# Shaping a nanobody against PhnG

Our target is PhnG, a protein of the bacterial C-P lyase system, which breaks down phosphonates.

Here is the target sequence: MNREERFELITISEGAKICTLAEEIMKNTEVRVVKEQIGMIMARTKESVEGIVFNLGEVLVTEAEVEIKNKLGYAMVLGMEPEKARAGAILDAAVEANHPLKNKILETLEEERKKAEERKRKLWGMVKQTRVAFEVMR

And here is the nanobody we start from: QLQLVESGGGLVQAGGSLRLSCTASGSFGDAGWFRQGPGKEREFVAYINGSGTYKYYADSVKGRFTISRDNAKNTLYLQMNSLKSEDTAVYYCAARKGPSSPGVHVWGKGTRVTVSS

Predicted complex (target, then binder):
């Protein structure tokens, strides 16, 4: 699992799982919060026959950056999720710092990958039933 | 469907105080305040979780603003003290419809705050 995959998996993971692991790390580990911010980005779709970009609206995001043993960790998650973002940054920093729980973090994220892939397959089947409505919005 | 209505905005002199309210049509999860100043993009002000045990503030308002909630009244508050001209903005509340609705927040229509020097 490379670092980019780790960022993506933290984003799609359930917040409760992410927060529980981060709490376990914090029991014996000093964590310095470097940055926390809730902001907005414009969500857009690309790609149509005419190259039309559709604005889906402003989307809330939360980012956090922390430090463990001189290693920076970072997370950005959808919504107003300061607890999940801080927790995700802690997991990222812990992996970078070779924390004793590194393997547990990576194993948990692999489990979340499997769940996300199953959800995507199930959702895709349901979206095909509603394809006509989405094509009108393109 | 959750609806949010802000109130309490108005004209106030620099150094003054205001308390904003956001009344929801029902119970809501975590929530926050945002603001949009003249010619600026909307920016985060303050966050509170559903139980009110965790609060988080933008650096520009720390120590001056306090977010709170009264879950029995389905109401979110922003106490604004030591107001500055740069606090002039339309203030919006946003709240998660239910405790398990990730990524989906409902917005109020906003209330205008003008801080005169």
């Amino acid at each position: 699992m490379n670092r980019e995959e780790r960022f993506e998996l933290i984003t799609i993971s359930e917040g409760a799982k992410i927060c529980t692991l981060a709490e376990e790390i914090m029991k014996n580990t000093e964590v310095r919060v470097v940055k926390e911010q809730i902001g907005m980005i414009m969500a857009r779709t690309k790609e149509s026959v005419e190259g039309i970009v559709f604005n889906l609206g402003e989307v809330l995001v939360t980012e956090a950056e922390v430090e463990i043993k001189n290693k920076l960790g970072y997370a950005m998650v959808l919504g107003m999720e300061p607890e999940k973002a801080r927790a995700g940054a802690i997991l990222d920093a812990a992996v970078e710092a070779n924390h004793p729980l590194k393997n547990k973090i990576l194993e948990t994220l692999e489990e979340e990958r499997k769940k996300a892939e199953e959800r995507k397959r199930k959702l895709w089947g349901m979206v095909k039933q509603t394809r006509v409505a989405f094509e009108v919005m393109r | 469907q959750l609806q949010l209505v802000e109130s309490g905005g108005g004209l106030v002199q620099a150094g003054g105080s205001l308390r904003l309210s956001c009344t929801a049509s029902g119970s809501f999860g975590d929530a926050g305040w945002f603001r949009q100043g003249p010619g600026k993009e909307r920016e985060f002000v303050a966050y509170i979780n559903g139980s009110g045990t965790y609060k988080y503030y933008a650096d520009s308002v720390k120590g001056r603003f306090t977010i709170s909630r009264d879950n029995a009244k389905n109401t979110l508050y922003l106490q604004m003290n030591s107001l500055k001209s740069e606090d002039t903005a339309v203030y919006y509340c946003a709240a998660r419809k239910g405790p398990s609705s990730p990524g989906v927040h409902v917005w109020g229509k906003g209330t205008r705050v003008t801080v005169s020097s």

The site spans strands, a loop and the start of a helix. Target residues I38, M40, L60, L78, M80 and P82 offer nonpolar surface, while E36, E81, E83 and R86 supply charges, mostly negative.

Keep in mind that every structure and outcome here is a computer model's reading of the interface, and none is a laboratory measurement. Mutations are always in the nanobody, and each mutant is built on and compared with the baseline, the best design so far.

## 1. D30R+Y47W

We begin with D30, which grazes target M80, and Y47, which rests on target I38, M80 and P82. The pair is computed to be unfavorable, so we drop it. The model cannot place this mutant confidently, and we cannot tell which mutation is responsible.

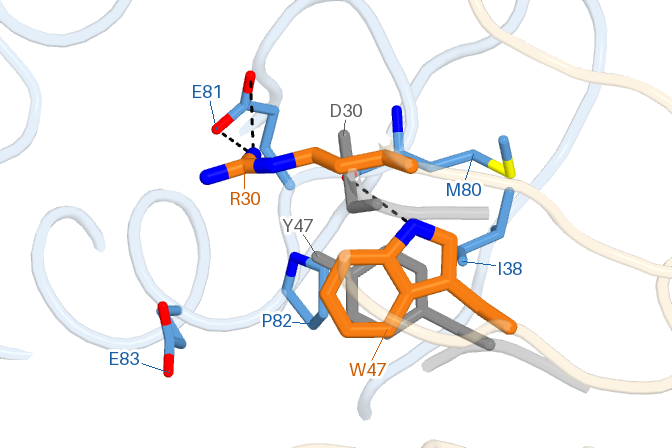
D30R+Y47W near target I38, M80, E81, P82 and E83, with old side chains gray, new ones orange and target residues blue. Dashes in these pictures mark polar contacts in a single prediction; the text goes by what most predictions agree on, which may be fewer bonds.

## 2. Y47V

Now Y47 changes alone, trading the ring that lies on target I38, M80 and P82 for valine. Predicted affinity falls, and the baseline stands. No reliable pose emerges; perhaps this design needs the ring's broad contact to stay seated.

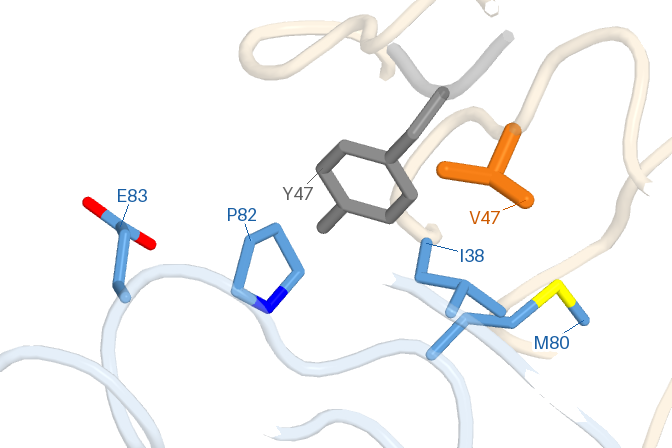
Y47V beside target I38, M80, P82 and E83.

## 3. P102K

P102 has no lasting contact with the target. With lysine there, predicted binding is about the same, so proline stays. The lysine does form a salt bridge with target E14, but exposed charge pairs often gain little over contact with water.

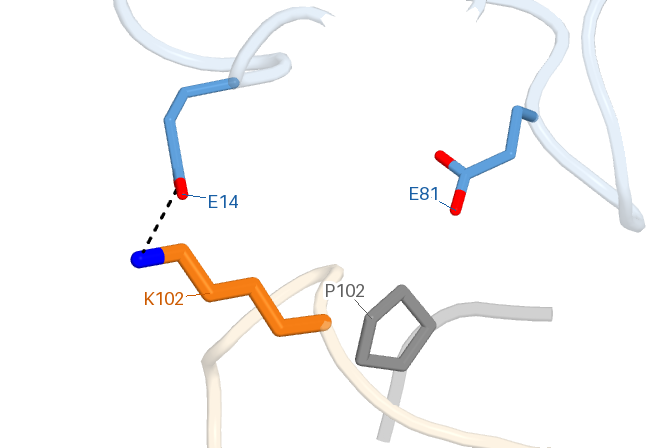
P102K with target E14 and E81.

## 4. A31I+Y54D

A31 brushes target M80, and Y54 sits against target P82 and E83. The calculation is indifferent to this pair, and we keep neither. I31 still only brushes M80, while D54 puts a negative charge near E83. Elsewhere, nanobody P102 gains contact with target L78, and nanobody H105 loses target M80. These shifts may offset one another.

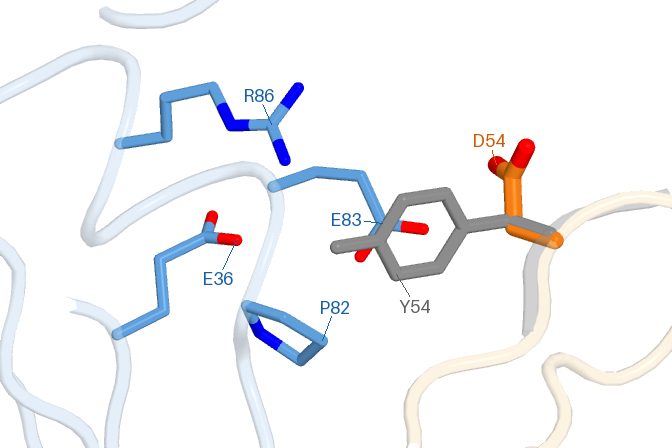
Y54D among target E36, P82, E83 and R86.

## 5. D30N

We return to D30, in glancing contact with target M80, and turn its acid into an amide. This is predicted to boost binding, and the mutant becomes our baseline. N30 hydrogen bonds to target E81 and the M80 backbone, and nanobody H105 gains contact with target G79. Why might it help? Asparagine can donate hydrogen bonds, which charged aspartate cannot, and it removes a negative charge beside an acidic patch.

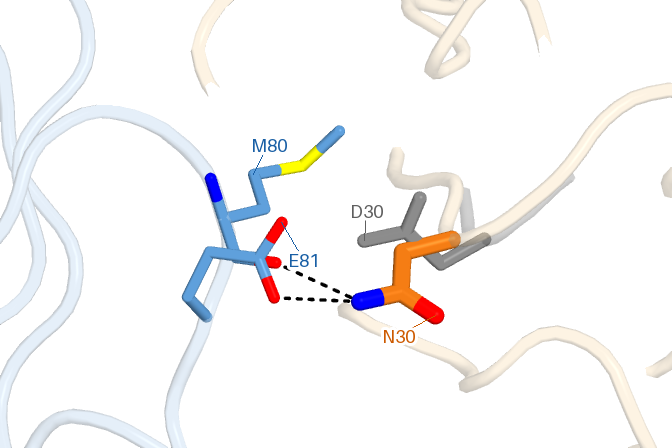
D30N next to target M80 and E81.

## 6. Y47F+G103E

Y47 covers target I38, M80 and P82, while G103 just reaches target E81. Predicted affinity holds level, and so does the baseline. F47 keeps all three contacts, suggesting that the hydroxyl is dispensable, and E103 finds no stable partner.

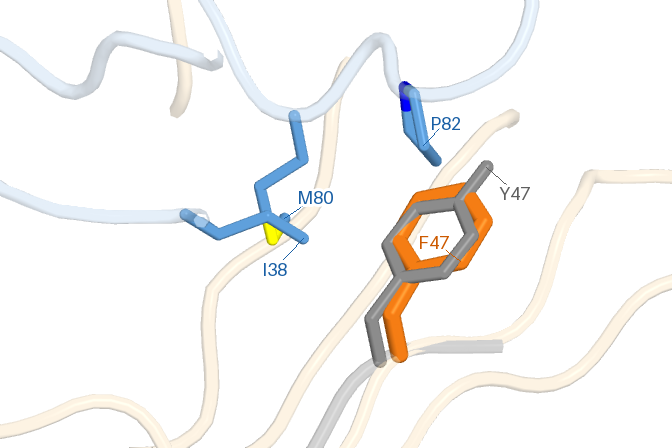
Y47F against target I38, M80 and P82.

## 7. G32F

G32, with no side chain, only skims target M80. Phenylalanine here is strongly disfavored by the calculation, and we discard it. There is no trustworthy pose to inspect, but a ring probably has no room so close to M80.

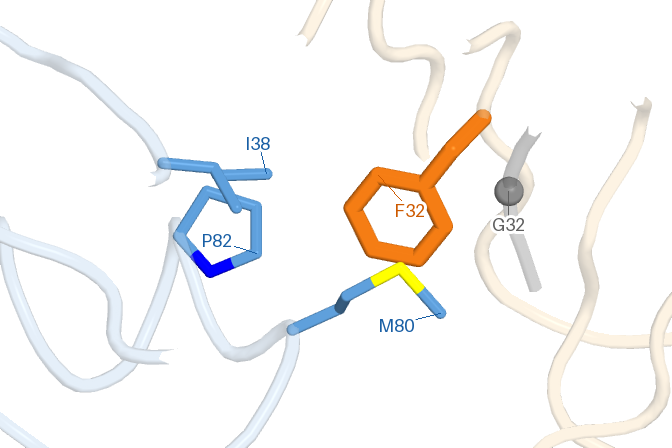
G32F with target I38, M80 and P82.

## 8. Y54F+G103Q

In the current baseline, Y54 hydrogen bonds to target E36 and R86 and leans on P82, while G103 lightly touches target E81. By the model, the mutant is about as likely to bind, so it is set aside. F54 lies against target P82 and E83, Q103 meets target L78, and nanobody N30 loses its hydrogen bond to E81. New packing may balance lost polar contacts.

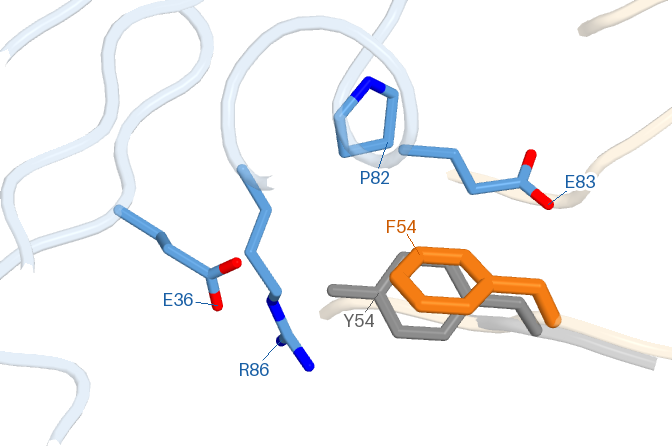
Y54F near target E36, P82, E83 and R86.

## 9. Y47V

Valine again replaces the tyrosine on target I38, M80 and P82, now with D30N present. This time predicted binding hardly moves, and the baseline keeps tyrosine. V47 holds I38 and P82, while nanobody N30 takes up packing on M80. Other contacts shuffle, with nanobody Y56 losing its hydrogen bond to the target E36 backbone. Plausibly, N30 anchors the complex well enough to tolerate a smaller side chain.

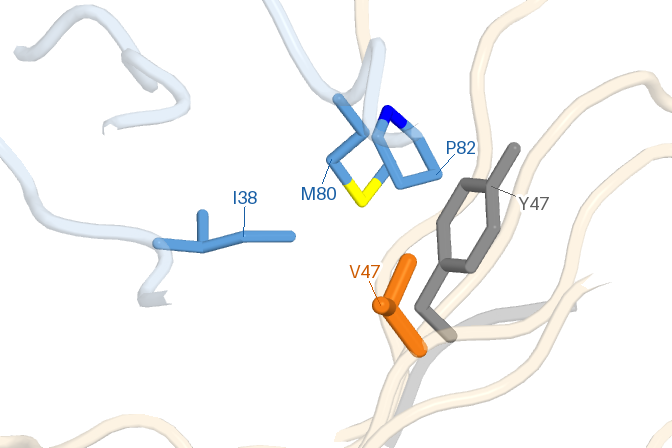
Y47V alongside target I38, M80, P82 and E83.

## 10. H105Y

H105 lies across target L60, G79 and M80. With tyrosine, predicted affinity rises, and we carry the mutation forward. Y105 preserves those contacts and adds a hydrogen bond to the M80 backbone. Its longer reach seems to let one side chain serve both the nonpolar surface and the loop's polar backbone.

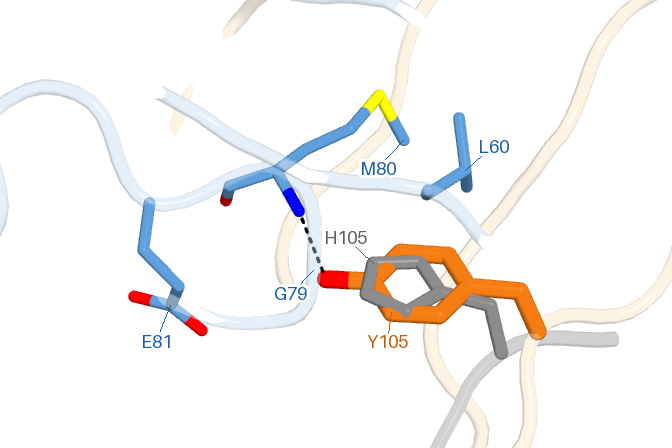
H105Y beside target L60, G79, M80 and E81.

## 11. A94W

A94 makes only faint contact with target M80. Tryptophan is predicted to diminish binding sharply, so alanine remains. The model settles on no convincing arrangement. As at nanobody position 32, a small residue may be leaving space that M80 needs.

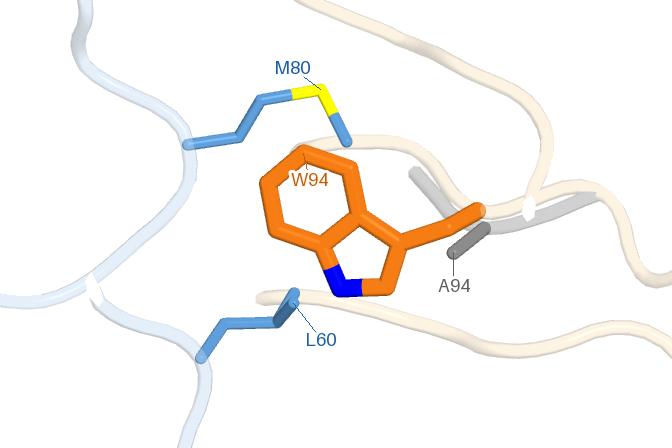
A94W near target L60 and M80.

## 12. R96F

R96 forms a salt bridge with target E81. Swapping in phenylalanine is computed to be highly unfavorable, and we retain arginine. F96 makes no consistent target contact. The likely cost is the lost charge pair, which a neutral ring cannot replace.

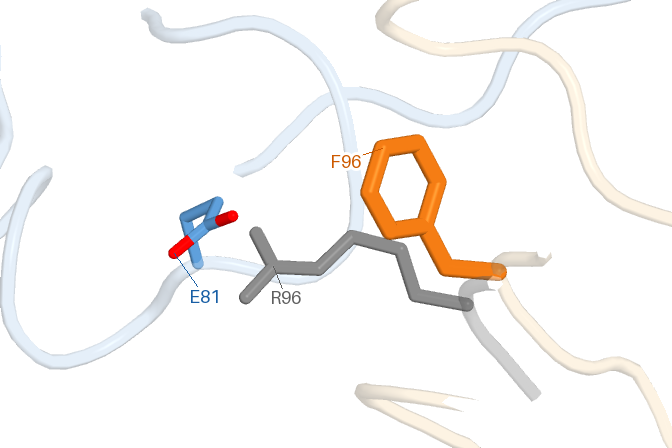
R96F with target E81.

## 13. Y47A

What if the Y47 ring, still on target I38, M80 and P82, shrinks to a methyl group? The mutant is less likely to bind, by the model, and the baseline is unchanged. A47 scarcely reaches I38 and M80. With N30 present, valine apparently offers enough nonpolar surface, whereas alanine offers too little.

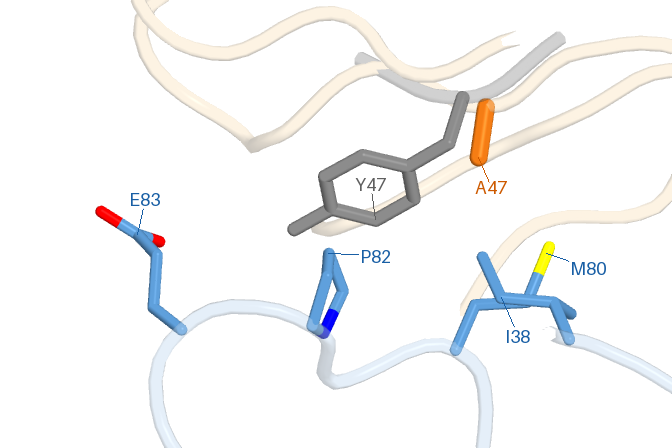
Y47A with target I38, M80, P82 and E83.

## 14. F28I

F28 has no regular partner on the target. Isoleucine is computed to be neutral, and we leave it behind. It finds no partner either, which probably explains the indifference.

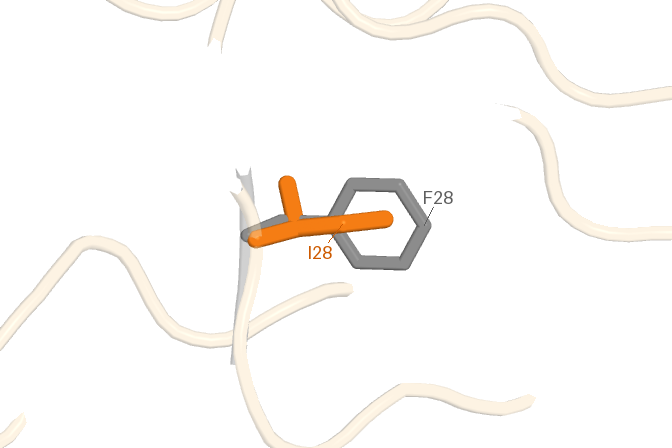
F28I, with no target residue close enough to be drawn.

## 15. P102E+G103Q

Neither P102 nor G103 steadily engages the target in this baseline. The pair is favored by the calculation, and both mutations are kept. E102 has no persistent contact, but Q103 settles against target L78, G79 and E81 and hydrogen bonds to E81. Those contacts point toward glutamine, yet it is never tested alone and its pairing with Y54F brings no gain, so the credit stays with the pair.

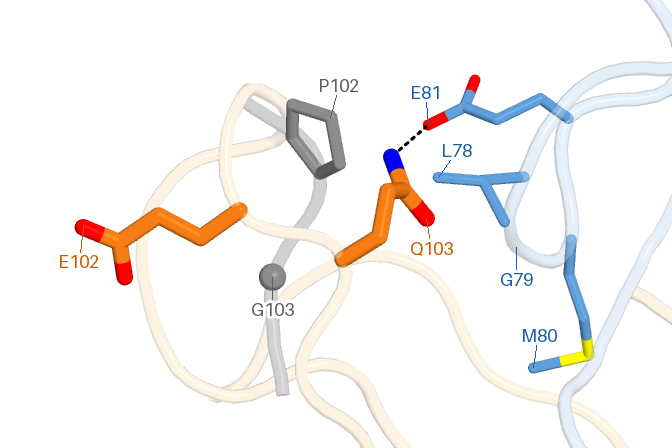
P102E+G103Q near target L78, G79, M80 and E81.

## 16. N30R+Q103N

N30 hydrogen bonds to the target M80 backbone, and Q103 lies along target L78, G79 and E81, with a hydrogen bond to E81. Changing both is predicted to diminish binding, so the baseline holds. R30 keeps the backbone bond and adds salt bridges to target E81 and E83, while the shorter N103 merely grazes L78 and G79. The lost reach may outweigh the new charge pairs, or arginine may carry a cost of its own.

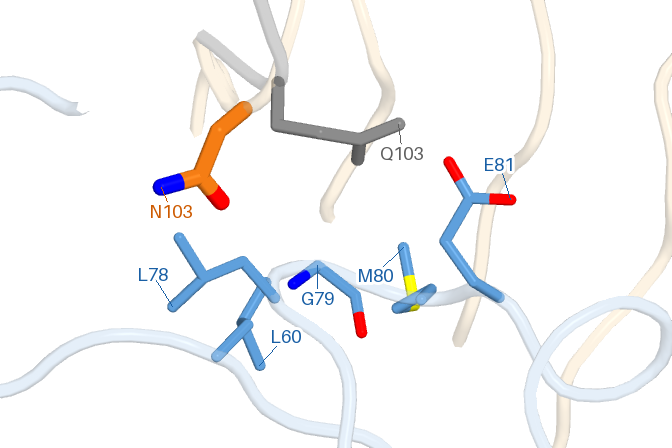
Q103N among target L60, L78, G79, M80 and E81.

## What PhnG asks of a binder

Our best design carries D30N+P102E+G103Q+H105Y, and by the model it is far more likely to bind than the starting nanobody, with a confidently predicted interface.

Here is its sequence: QLQLVESGGGLVQAGGSLRLSCTASGSFGNAGWFRQGPGKEREFVAYINGSGTYKYYADSVKGRFTISRDNAKNTLYLQMNSLKSEDTAVYYCAARKGPSSEQVYVWGKGTRVTVSS

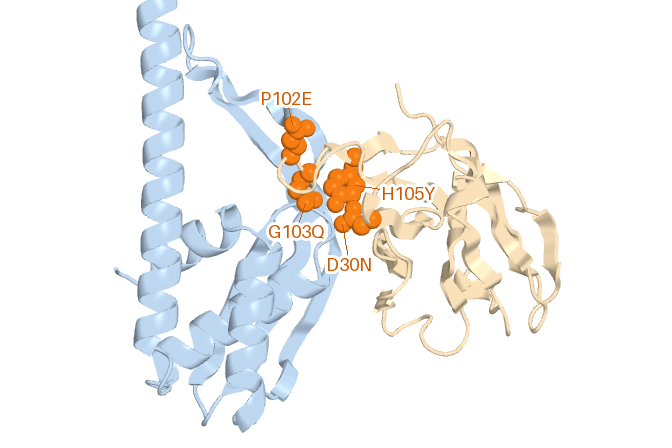
The whole final complex, with the target pale blue, the nanobody pale orange and side chains that differ from the start as orange spheres.

So what do the predictions favor? First comes aromatic cover for the nonpolar patch: nanobody F34, F44, Y47, Y105 and W107 together span target I38, M40, L60, M80 and P82. Position 47 suits tyrosine or phenylalanine, accepts valine only in the design with N30, and suffers with alanine. Position 54 appears more forgiving.

Second comes a polar grip on the target's loop. Nanobody N30 and Y105 hydrogen bond to the target M80 backbone, while positively charged R96 pairs with target E81. Nanobody Q103, favored together with E102, is long enough to reach that same glutamate.

Finally, the predictions argue against bulky rings at nanobody positions 32 and 94, against aspartate at 30, and against giving up R96. Extra salt bridges do not guarantee a gain. The favored binder leaves room for target M80, surrounds it with nonpolar contacts, and gives its backbone and the neighboring E81 well-placed partners.